# Reading a nanobody interface on the thioester hydrolase YbgC

Our starting design is a 116-residue nanobody that sits against a strand and a helix of YbgC, an acyl-CoA thioester hydrolase from Alphaproteobacteria. Every structure and binding outcome here is a computer prediction; none comes from an assay.

Target sequence: MTNRAPEHLHLVRVYYEDTDAGGVVYYSNYLGFAERARAELLRDSGIDQRTLLAKRGLMFAVRRCEAEYLKPGRLDDMLEVYSRCLEVKGASFLLEQLVKCTGETLVEMKVRLVCMKVDGRPTRLPEKLRKSLDGLLHAR

Starting nanobody: EVQLVESGGGLVQAGGSLRLFCAASGFTFSDYSMAWLRQAPGKRREWVALINTEDLTAYADSVKDRFTISRDNAKNTVSLQMNSLKPEDTAIYFCARGGGIYPTLWGQGTQVTVSS

Modelled complex:
Amino acid sequence: MTNRAPEHLHLVRVYYEDTDAGGVVYYSNYLGFAERARAELLRDSGIDQRTLLAKRGLMFAVRRCEAEYLKPGRLDDMLEVYSRCLEVKGASFLLEQLVKCTGETLVEMKVRLVCMKVDGRPTRLPEKLRKSLDGLLHAR
Amino acid sequence: EVQLVESGGGLVQAGGSLRLFCAASGFTFSDYSMAWLRQAPGKRREWVALINTEDLTAYADSVKDRFTISRDNAKNTVSLQMNSLKPEDTAIYFCARGGGIYPTLWGQGTQVTVSS
């Protein structure tokens, strides 16, 4: 980690259910791995998504996802999902998410998330999350 | 009160070994990934090792094959076995909750000094 913003790391083992013919990860399952990593990032930032919805009527939705599939992941691989914050706005934030295995990048993603009310209107990010994400952008 | 308390630091000769411990309290330890971070004098904080809730582990390239992270959910502890220590491993070592470099919960740190 050189001069980049601090990263969040989430580990995933590839199981049979994640693979298609030939034992390689079906490409759309990387979106699920990335979503799990984002869920853990939120948890580590003090955001319980179930409580956020139930108590405040707020949720996160993916507004945009870009993915580049570079190399295949395979059955029984240990995948490392690195997430870092590229940008924080009032109601949204942009993450870079990289799926790596043994030092090699398999998939590169950029994902923009929007905080929304249950009626579908965008709303400001929860203050705790915004402070956490700002800290990541400005970490040392 | 939610706390992480590191211990086991000290002075050791190059090539030696040291084992760090982190005691966690005030939260459901088994629900979280745990990490070790370190900061050398005049350097940026860096990620060292991670262990998730399923005992899957990852290491920074600079410590692979020399350091081993482990956890004991019954005792609410995470440890870092550090072997083949080098002067460049000299740093304050911090225990952290979660998989990131976020400062949501950190310990005070324990000093490791490796002399040549």
């Amino acid at each position: 980690m050189t001069n980049r913003a601090p990263e969040h790391l989430h580990l995933v083992r590839v199981y049979y259910e994640d693979t298609d013919a030939g034992g390689v990860v079906y490409y759309s399952n990387y979106l699920g791995f990335a979503e799990r990593a984002r869920a853990e990032l939120l948890r580590d930032s003090g955001i319980d998504q179930r409580t956020l919805l139930a108590k405040r009527g707020l949720m996160f939705a993916v507004r945009r996802c870009e993915a580049e599939y570079l190399k295949p992941g395979r059955l029984d691989d240990m995948l490392e999902v690195y997430s870092r914050c590229l940008e924080v706005k009032g109601a949204s934030f942009l993450l870079e998410q990289l799926v790596k295995c043994t030092g090699e990048t398999l998939v590169e993603m950029k994902v923009r998330l929007v905080c929304m009310k249950v009626d579908g209107r965008p709303t400001r990010l929860p203050e705790k999350l915004r402070k956490s994400l700002d800290g990541l952008l400005h970490a040392r | 009160e939610v706390q992480l308390v590191e211990s086991g630091g000290g002075l050791v000769q190059a090539g030696g070994s040291l084992r760090l411990f982190c005691a966690a309290s005030g939260f459901t330890f088994s629900d979280y990934s745990m990490a070790w971070l370190r900061q050398a004098p005049g350097k940026r904080r860096e990620w060292v090792a991670l262990i998730n809730t399923e005992d899957l582990t990852a290491y920074a390239d600079s410590v692979k094959d020399r350091f081993t992270i482990s956890r004991d959910n019954a005792k609410n502890t995470v440890s870092l076995q550090m072997n083949s220590l080098k002067p460049e491993d000299t740093a304050i070592y911090f225990c952290a909750r979660g998989g990131g470099i976020y400062p949501t919960l950190w310990g005070q740190g324990t000093q490791v000094t490796v002399s040549s």

Numbering runs sequentially along each chain, without an antibody scheme. The nanobody's CDR3 lies along the target's N-terminal stretch, with G99 and I101 making backbone hydrogen bonds to target L9 and E7. Framework W47 and the CDR2 residues L50, L56 and A58 cover a hydrophobic patch formed by target L9, L11 and M78. On the target helix, R43 meets the binder's Y32, and D44 meets its G99 and T104.

Each step mutates the binder and is compared with the incumbent, the best design so far.

## CDR3 and its neighbours

Binder G99 pairs backbone to backbone with target L9, and its main chain also hydrogen-bonds to target D44. Is G99Q predicted to strengthen or weaken binding?

Result: It is predicted to weaken it greatly, and no reliable bound arrangement emerges. Glutamine has the same backbone bonding groups, so the likely trouble is too little room for a side chain, or a backbone shape that only glycine adopts easily.

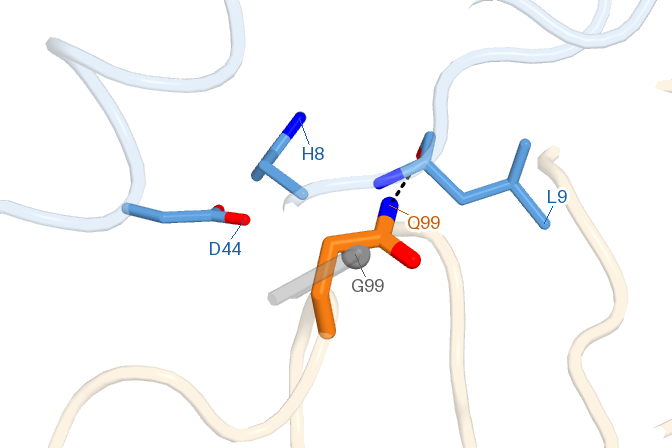
G99Q near target H8, L9 and D44, with the old side chain gray, the new one orange and target residues blue. The close-ups each come from a single predicted structure, whose polar contacts are dashed; the text counts only contacts that most of the models share.

Serine is much smaller than glutamine. Pair it with a leucine at G98, which only grazes target D44: would G98L/G99S count as affinity-maturing?

Result: No, predicted affinity erodes sharply, and the model cannot place the binder with confidence. Removing two adjacent glycines plausibly crowds or reshapes the loop, though we cannot divide the blame.

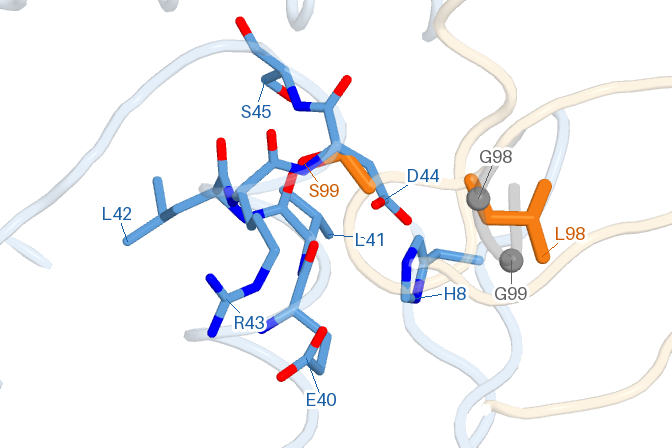
G98L/G99S overlaid on the incumbent's pose, near target H8 and E40 through S45.

Binder A58 rests on target L11, while I101 lies against target P6 and pairs with the backbone of E7. Would A58T/I101G hurt how this binder sticks?

Result: Yes, it is predicted to hurt badly, leaving no dependable pose. Glycine removes a packing side chain and may loosen the pairing, while threonine brings a hydroxyl to a greasy patch. Either could be responsible.

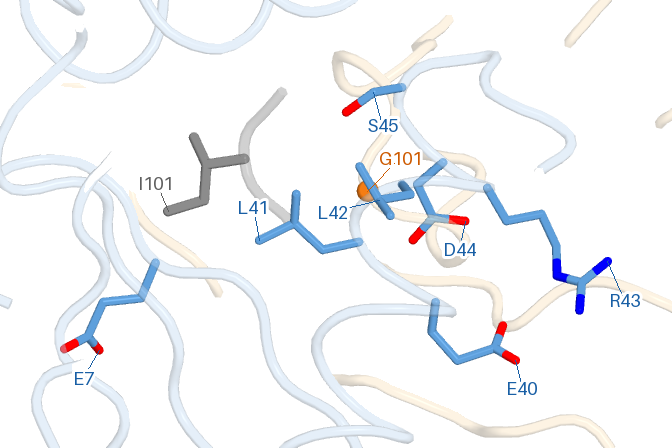
I101G overlaid on the incumbent's pose, with target E7 and E40 through S45.

Now take two binder tyrosines: Y32 leans on target R43, and Y102 brushes target L136. Does Y32D/Y102R weaken the interaction?

Result: Yes, the predicted interaction is far weaker and the docking becomes uncertain. Aspartate might seem a natural partner for arginine, but it gives up the broad ring that R43 lies against. The new arginine at 102 is an equally possible culprit.

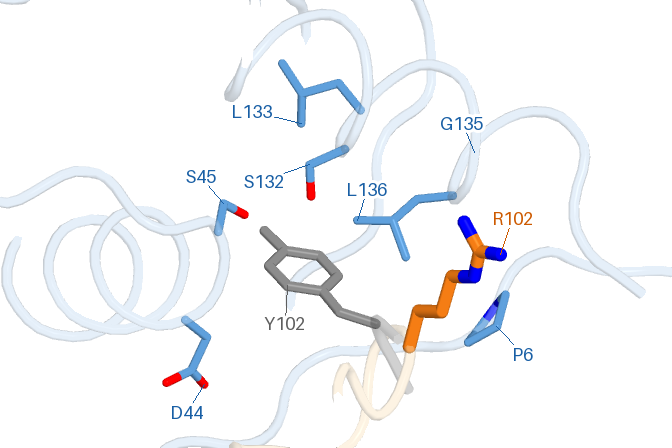
Y102R among target P6, D44, S45 and L136.

## The CDR2 patch alongside CDR3

Binder L50 covers target L9 and L11, E54 has no lasting contact, and G100 lightly touches target E7, H8 and D44. Is L50I/E54R/G100P predicted to strengthen or weaken binding?

Result: Predicted binding is much weaker, with no settled complex. Proline is a reasonable suspect because it restricts the backbone between two hydrogen-bonding residues, but the other mutations are not cleared.

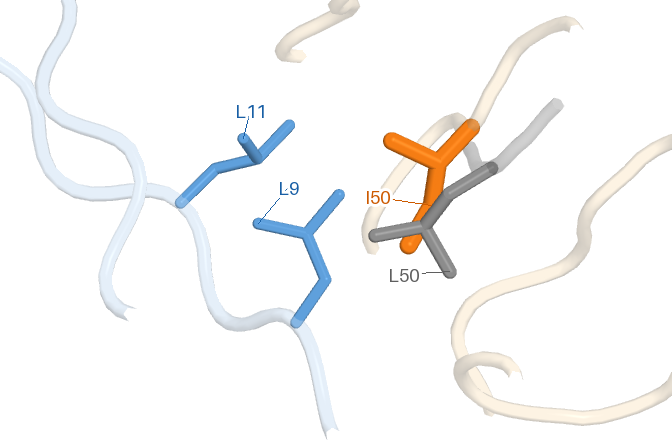
L50I beside target L9 and L11.

Binder L56 packs against target L11 and M78. Would L56E, which puts a charge there, mature affinity?

Result: No, predicted affinity stays about flat, and we keep the starting design. Glutamate still meets M78 but loses L11. This position probably lies at the rim of the patch, where a carboxylate can reach water.

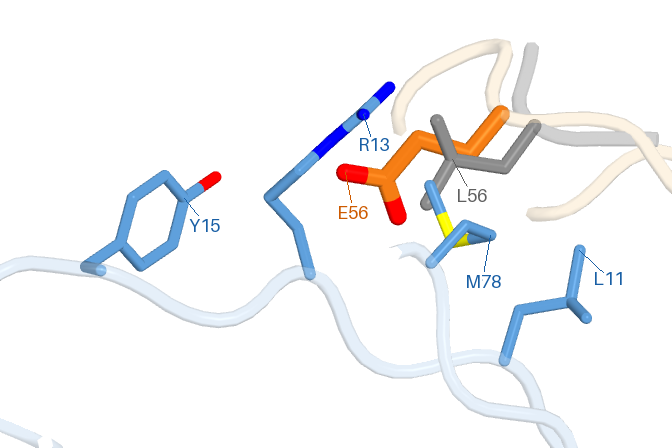
L56E with target L11, R13, Y15 and M78.

Binder T104 hydrogen-bonds to the backbone of target D44 and rests on S45. Change it together with the two strand-pairing residues: would G99S/I101T/T104I hurt binding?

Result: Yes, a large loss is predicted, and the binder finds no convincing position. Isoleucine lacks the hydroxyl of T104, threonine offers less hydrophobic surface than I101, and G99 is replaced again. These effects cannot be separated.

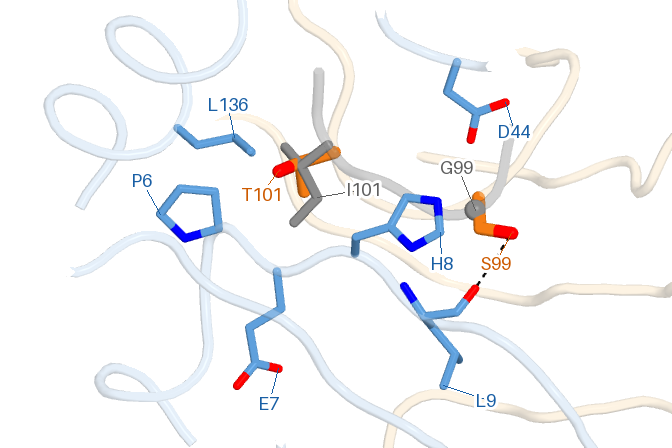
G99S and I101T near target P6 through L9, D44 and L136.

Next, an aromatic ring replaces the leucine on target L11 and M78, and serine replaces the glycine paired with L9. Does L56F/G99S weaken the interaction?

Result: Yes, it weakens severely in the prediction, with no trustworthy pose. Suspicion falls on serine, since every G99 replacement so far has fared this way, although phenylalanine is untested alone.

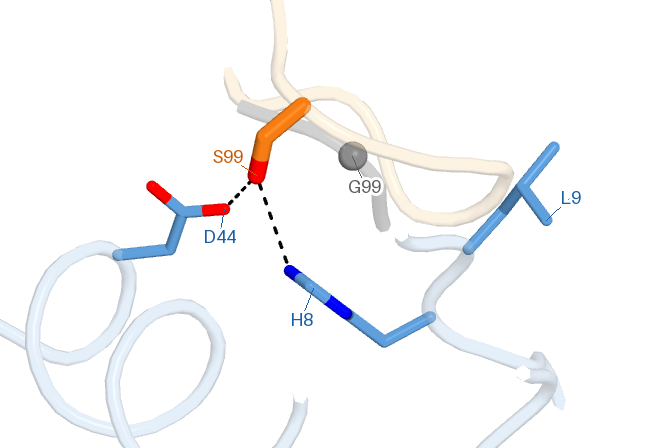
G99S next to target H8, L9 and D44.

## The helix face and the edges of the site

Binder D31 has no persistent contact, T57 skims target L11, and G100 sits loosely by target E7, H8 and D44. Is D31E/T57Q/G100H predicted to strengthen or weaken binding?

Result: It is predicted to strengthen it, and this variant becomes the incumbent. H100 packs against target H8 and D44 and hydrogen-bonds to S45. E31 just reaches target R43, and Q57 grazes L11 and M78. Histidine makes the most substantial new contacts, suggesting that it fills space glycine left empty, but the gain belongs to all three mutations together.

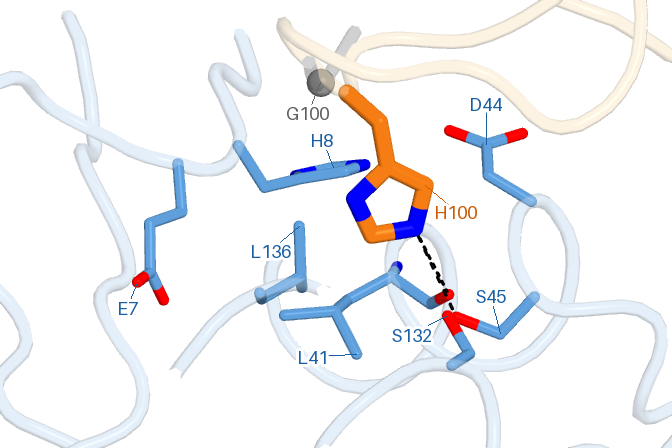
G100H among target E7, H8, L41, D44, S45 and L136.

Binder Y102 makes only glancing contact with target L136. On the new incumbent, would Y102E be affinity-maturing?

Result: Yes, predicted affinity improves, and we carry E102 forward. It packs against target P6, and elsewhere binder E31 now forms a salt bridge with target R43. This single mutation earns the credit, perhaps by letting the binder settle differently. Negative charge may also suit the neighbourhood of target R140, though no salt bridge appears there.

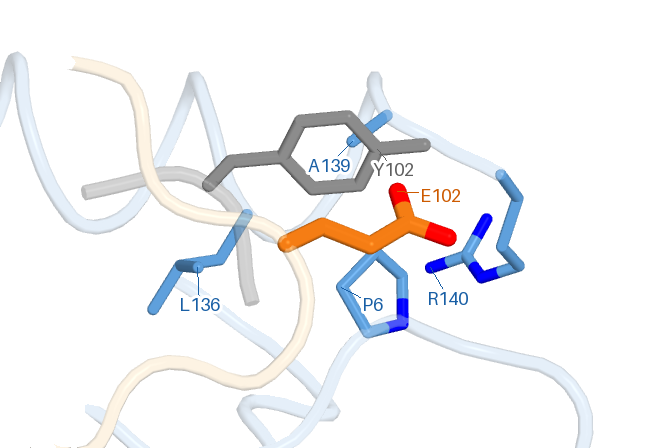
Y102E with target P6, L136, A139 and R140.

Binder E31 now holds that salt bridge, L50 covers target L9 and L11, and Q57 brushes L11 and M78. Would E31Q/L50F/Q57W hurt how the binder sticks?

Result: Yes, it is predicted to hurt considerably, although the complex still has a defined pose. Q31 only grazes R43, F50 keeps both leucines, and W57 merely skims L11. The rings gain no new partners and may fit awkwardly, and the salt bridge is gone, but the contacts alone do not explain so large a drop.

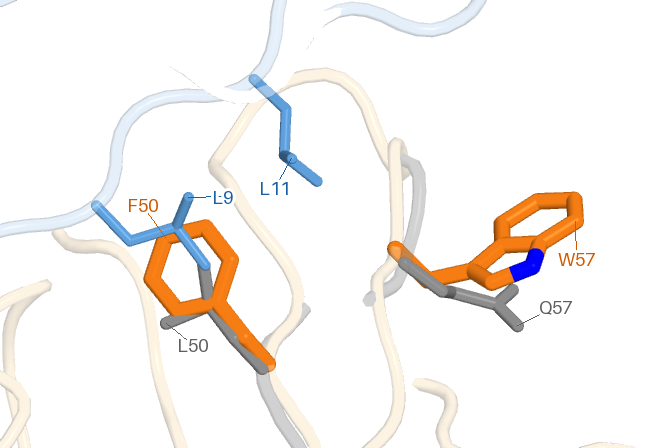
L50F and Q57W beside target L9 and L11.

In the incumbent, L56 lies across target L11, V12 and R13. Y32 still meets R43, and G99 still bonds to L9 and D44. Does Y32T/L56G/G99H weaken the interaction?

Result: Yes, predicted binding falls steeply and no clear pose survives. Two packing side chains shrink while a ring replaces the glycine. The earlier G99 results suggest that histidine alone could account for this.

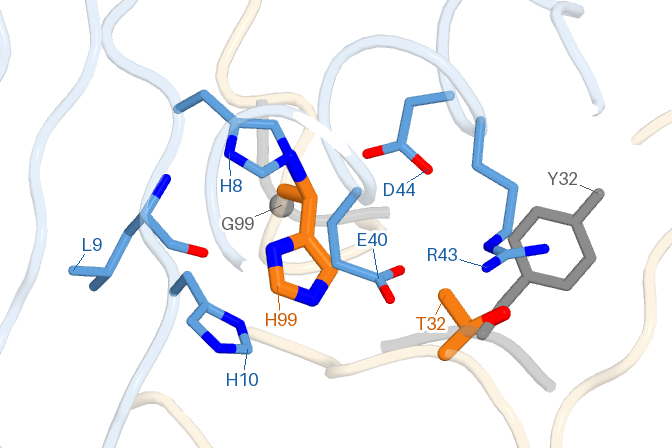
Y32T and G99H near target H8, L9, H10, E40, R43 and D44.

Try gentler changes: shorten the acid that pairs with target R43, and put methionine over target L11, V12 and R13. Is E31D/L56M predicted to strengthen or weaken binding?

Result: Neither; predicted binding stays about the same, so the incumbent stands. D31 loses the salt bridge and only brushes R43. M56 keeps the leucine's partners and adds M78, while binder L50 slips off target L9. Gains and losses may cancel, or the bridge may simply be worth little.

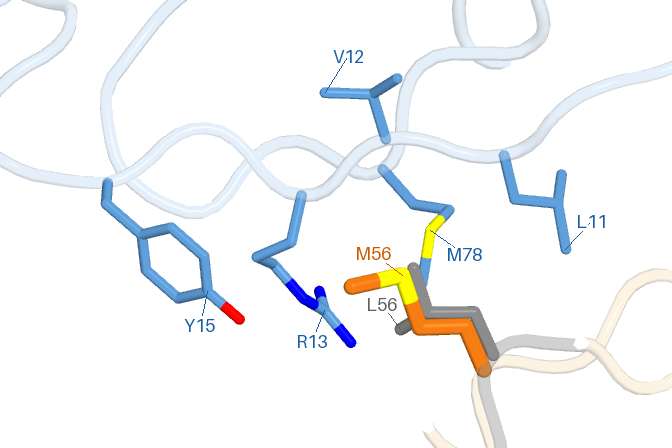
L56M with target L11, V12, R13, Y15 and M78.

## CDR3 between strand and helix

Binder G98 sits just within reach of target D44, an acidic side chain. Would G98K mature affinity?

Result: No, predicted affinity drops heavily, and the model cannot dock the variant reliably. Whatever attraction lysine offers, the loop probably needs glycine's small size or flexibility here. That reading also fits the earlier variant containing G98L.

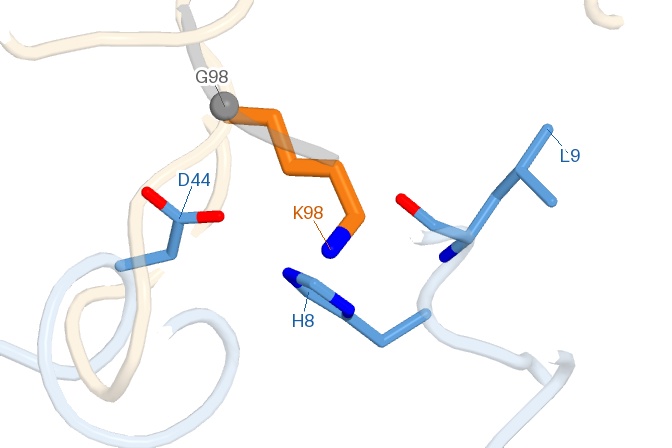
G98K overlaid on the incumbent's pose, near target H8, L9 and D44.

Binder L56 spans target L11 to R13, and H100 engages H8, D44 and S45. I101 pairs with the backbone of target E7 and now packs on E7 and L9. Would L56I/H100G/I101T hurt binding?

Result: Yes, it is predicted to hurt a great deal, with the pose left unresolved. Glycine at 100 supported a pose in the starting design, so that reversal seems an incomplete explanation. Threonine at 101 or the branched isoleucine at 56 may add to the damage.

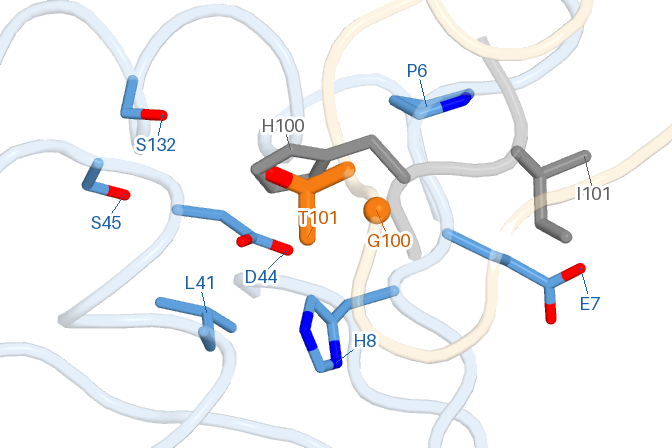
H100G and I101T near target P6, E7, H8, D44 and S45.

Binder E31 makes the salt bridge to target R43, and H100 makes the hydrogen bond to S45 while packing on H8 and D44. Does E31M/H100M weaken the interaction?

Result: No, the predicted interaction tightens, giving us a new incumbent. M100 packs against target P6, E7, H8 and L136, while M31 lightly touches E40 and R43. Both polar links disappear, as does the contact between binder L50 and target L9. The broader packing of flexible M100 plausibly outweighs these losses, though neither methionine is tested alone.

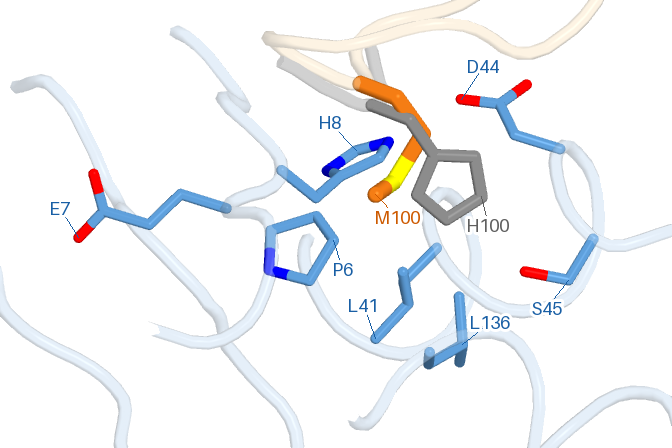
H100M among target P6, E7, H8, D44, S45 and L136.

Binder Y32 rests on target R43, M100 reaches from P6 to L136, and I101 lies along E7 and L9. Is Y32S/M100I/I101V predicted to strengthen or weaken binding?

Result: It is predicted to weaken it markedly, and no credible pose remains. Serine removes the ring, isoleucine branches near the backbone and lacks methionine's reach, and valine trims the packing at 101. Any of these could matter, and the incumbent stays.

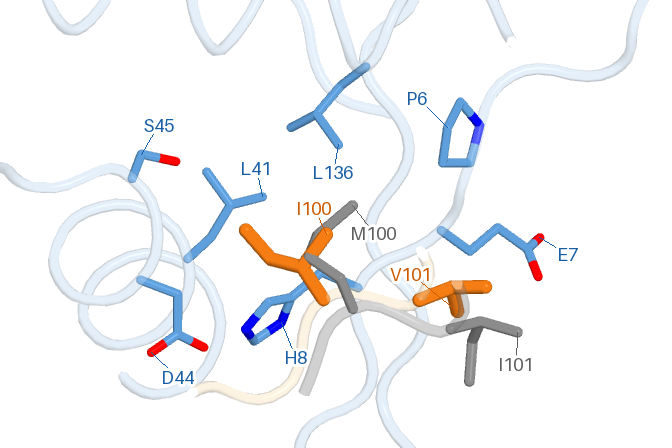
M100I and I101V near target P6, E7, H8, D44 and L136.

## What this target wants from a binder

The best design overall is the E31M/H100M variant, which differs from the start by D31M/T57Q/G100M/Y102E. Its predicted binding is far better than the starting design's, and its interface is modelled with confidence.

Final nanobody: EVQLVESGGGLVQAGGSLRLFCAASGFTFSMYSMAWLRQAPGKRREWVALINTEDLQAYADSVKDRFTISRDNAKNTVSLQMNSLKPEDTAIYFCARGGMIEPTLWGQGTQVTVSS

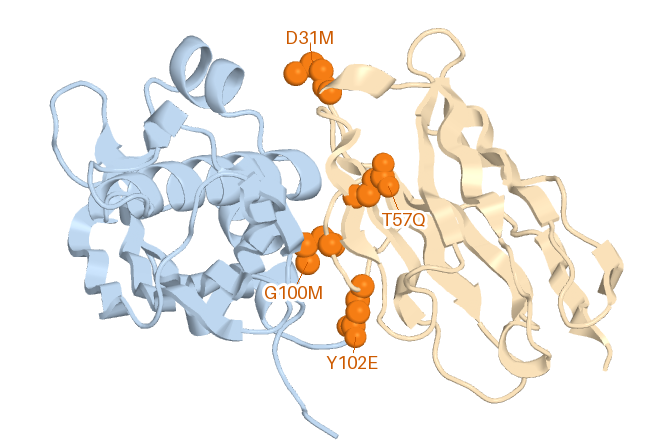
The whole final complex, with the target pale blue, the binder pale orange and side chains that differ from the start as orange spheres.

The predictions favor a CDR3 whose backbone pairs with target E7 and L9 through binder positions 101 and 99. Keep glycine at 98 and 99, where even single replacements are very costly, and avoid bulk there. Position 100 has room for a side chain, and the best design uses a long, flexible methionine to reach target P6, E7, H8 and L136. At 102, glutamate is favored over tyrosine.

Around target L9 and L11, the predictions favor keeping the hydrophobic cover of binder W47, L50 and A58, with N52 hydrogen-bonding to the backbone of L11. Position 56 is more forgiving, accepting glutamate or methionine in variants with little net change. Adding aromatic rings at 50 and 57 together is unpromising.

On the helix, the predictions favor the ring of binder Y32 against target R43, while a salt bridge from position 31 appears dispensable. Avoid shrinking Y32 or I101: every variant that does so fares far worse, although always alongside other mutations.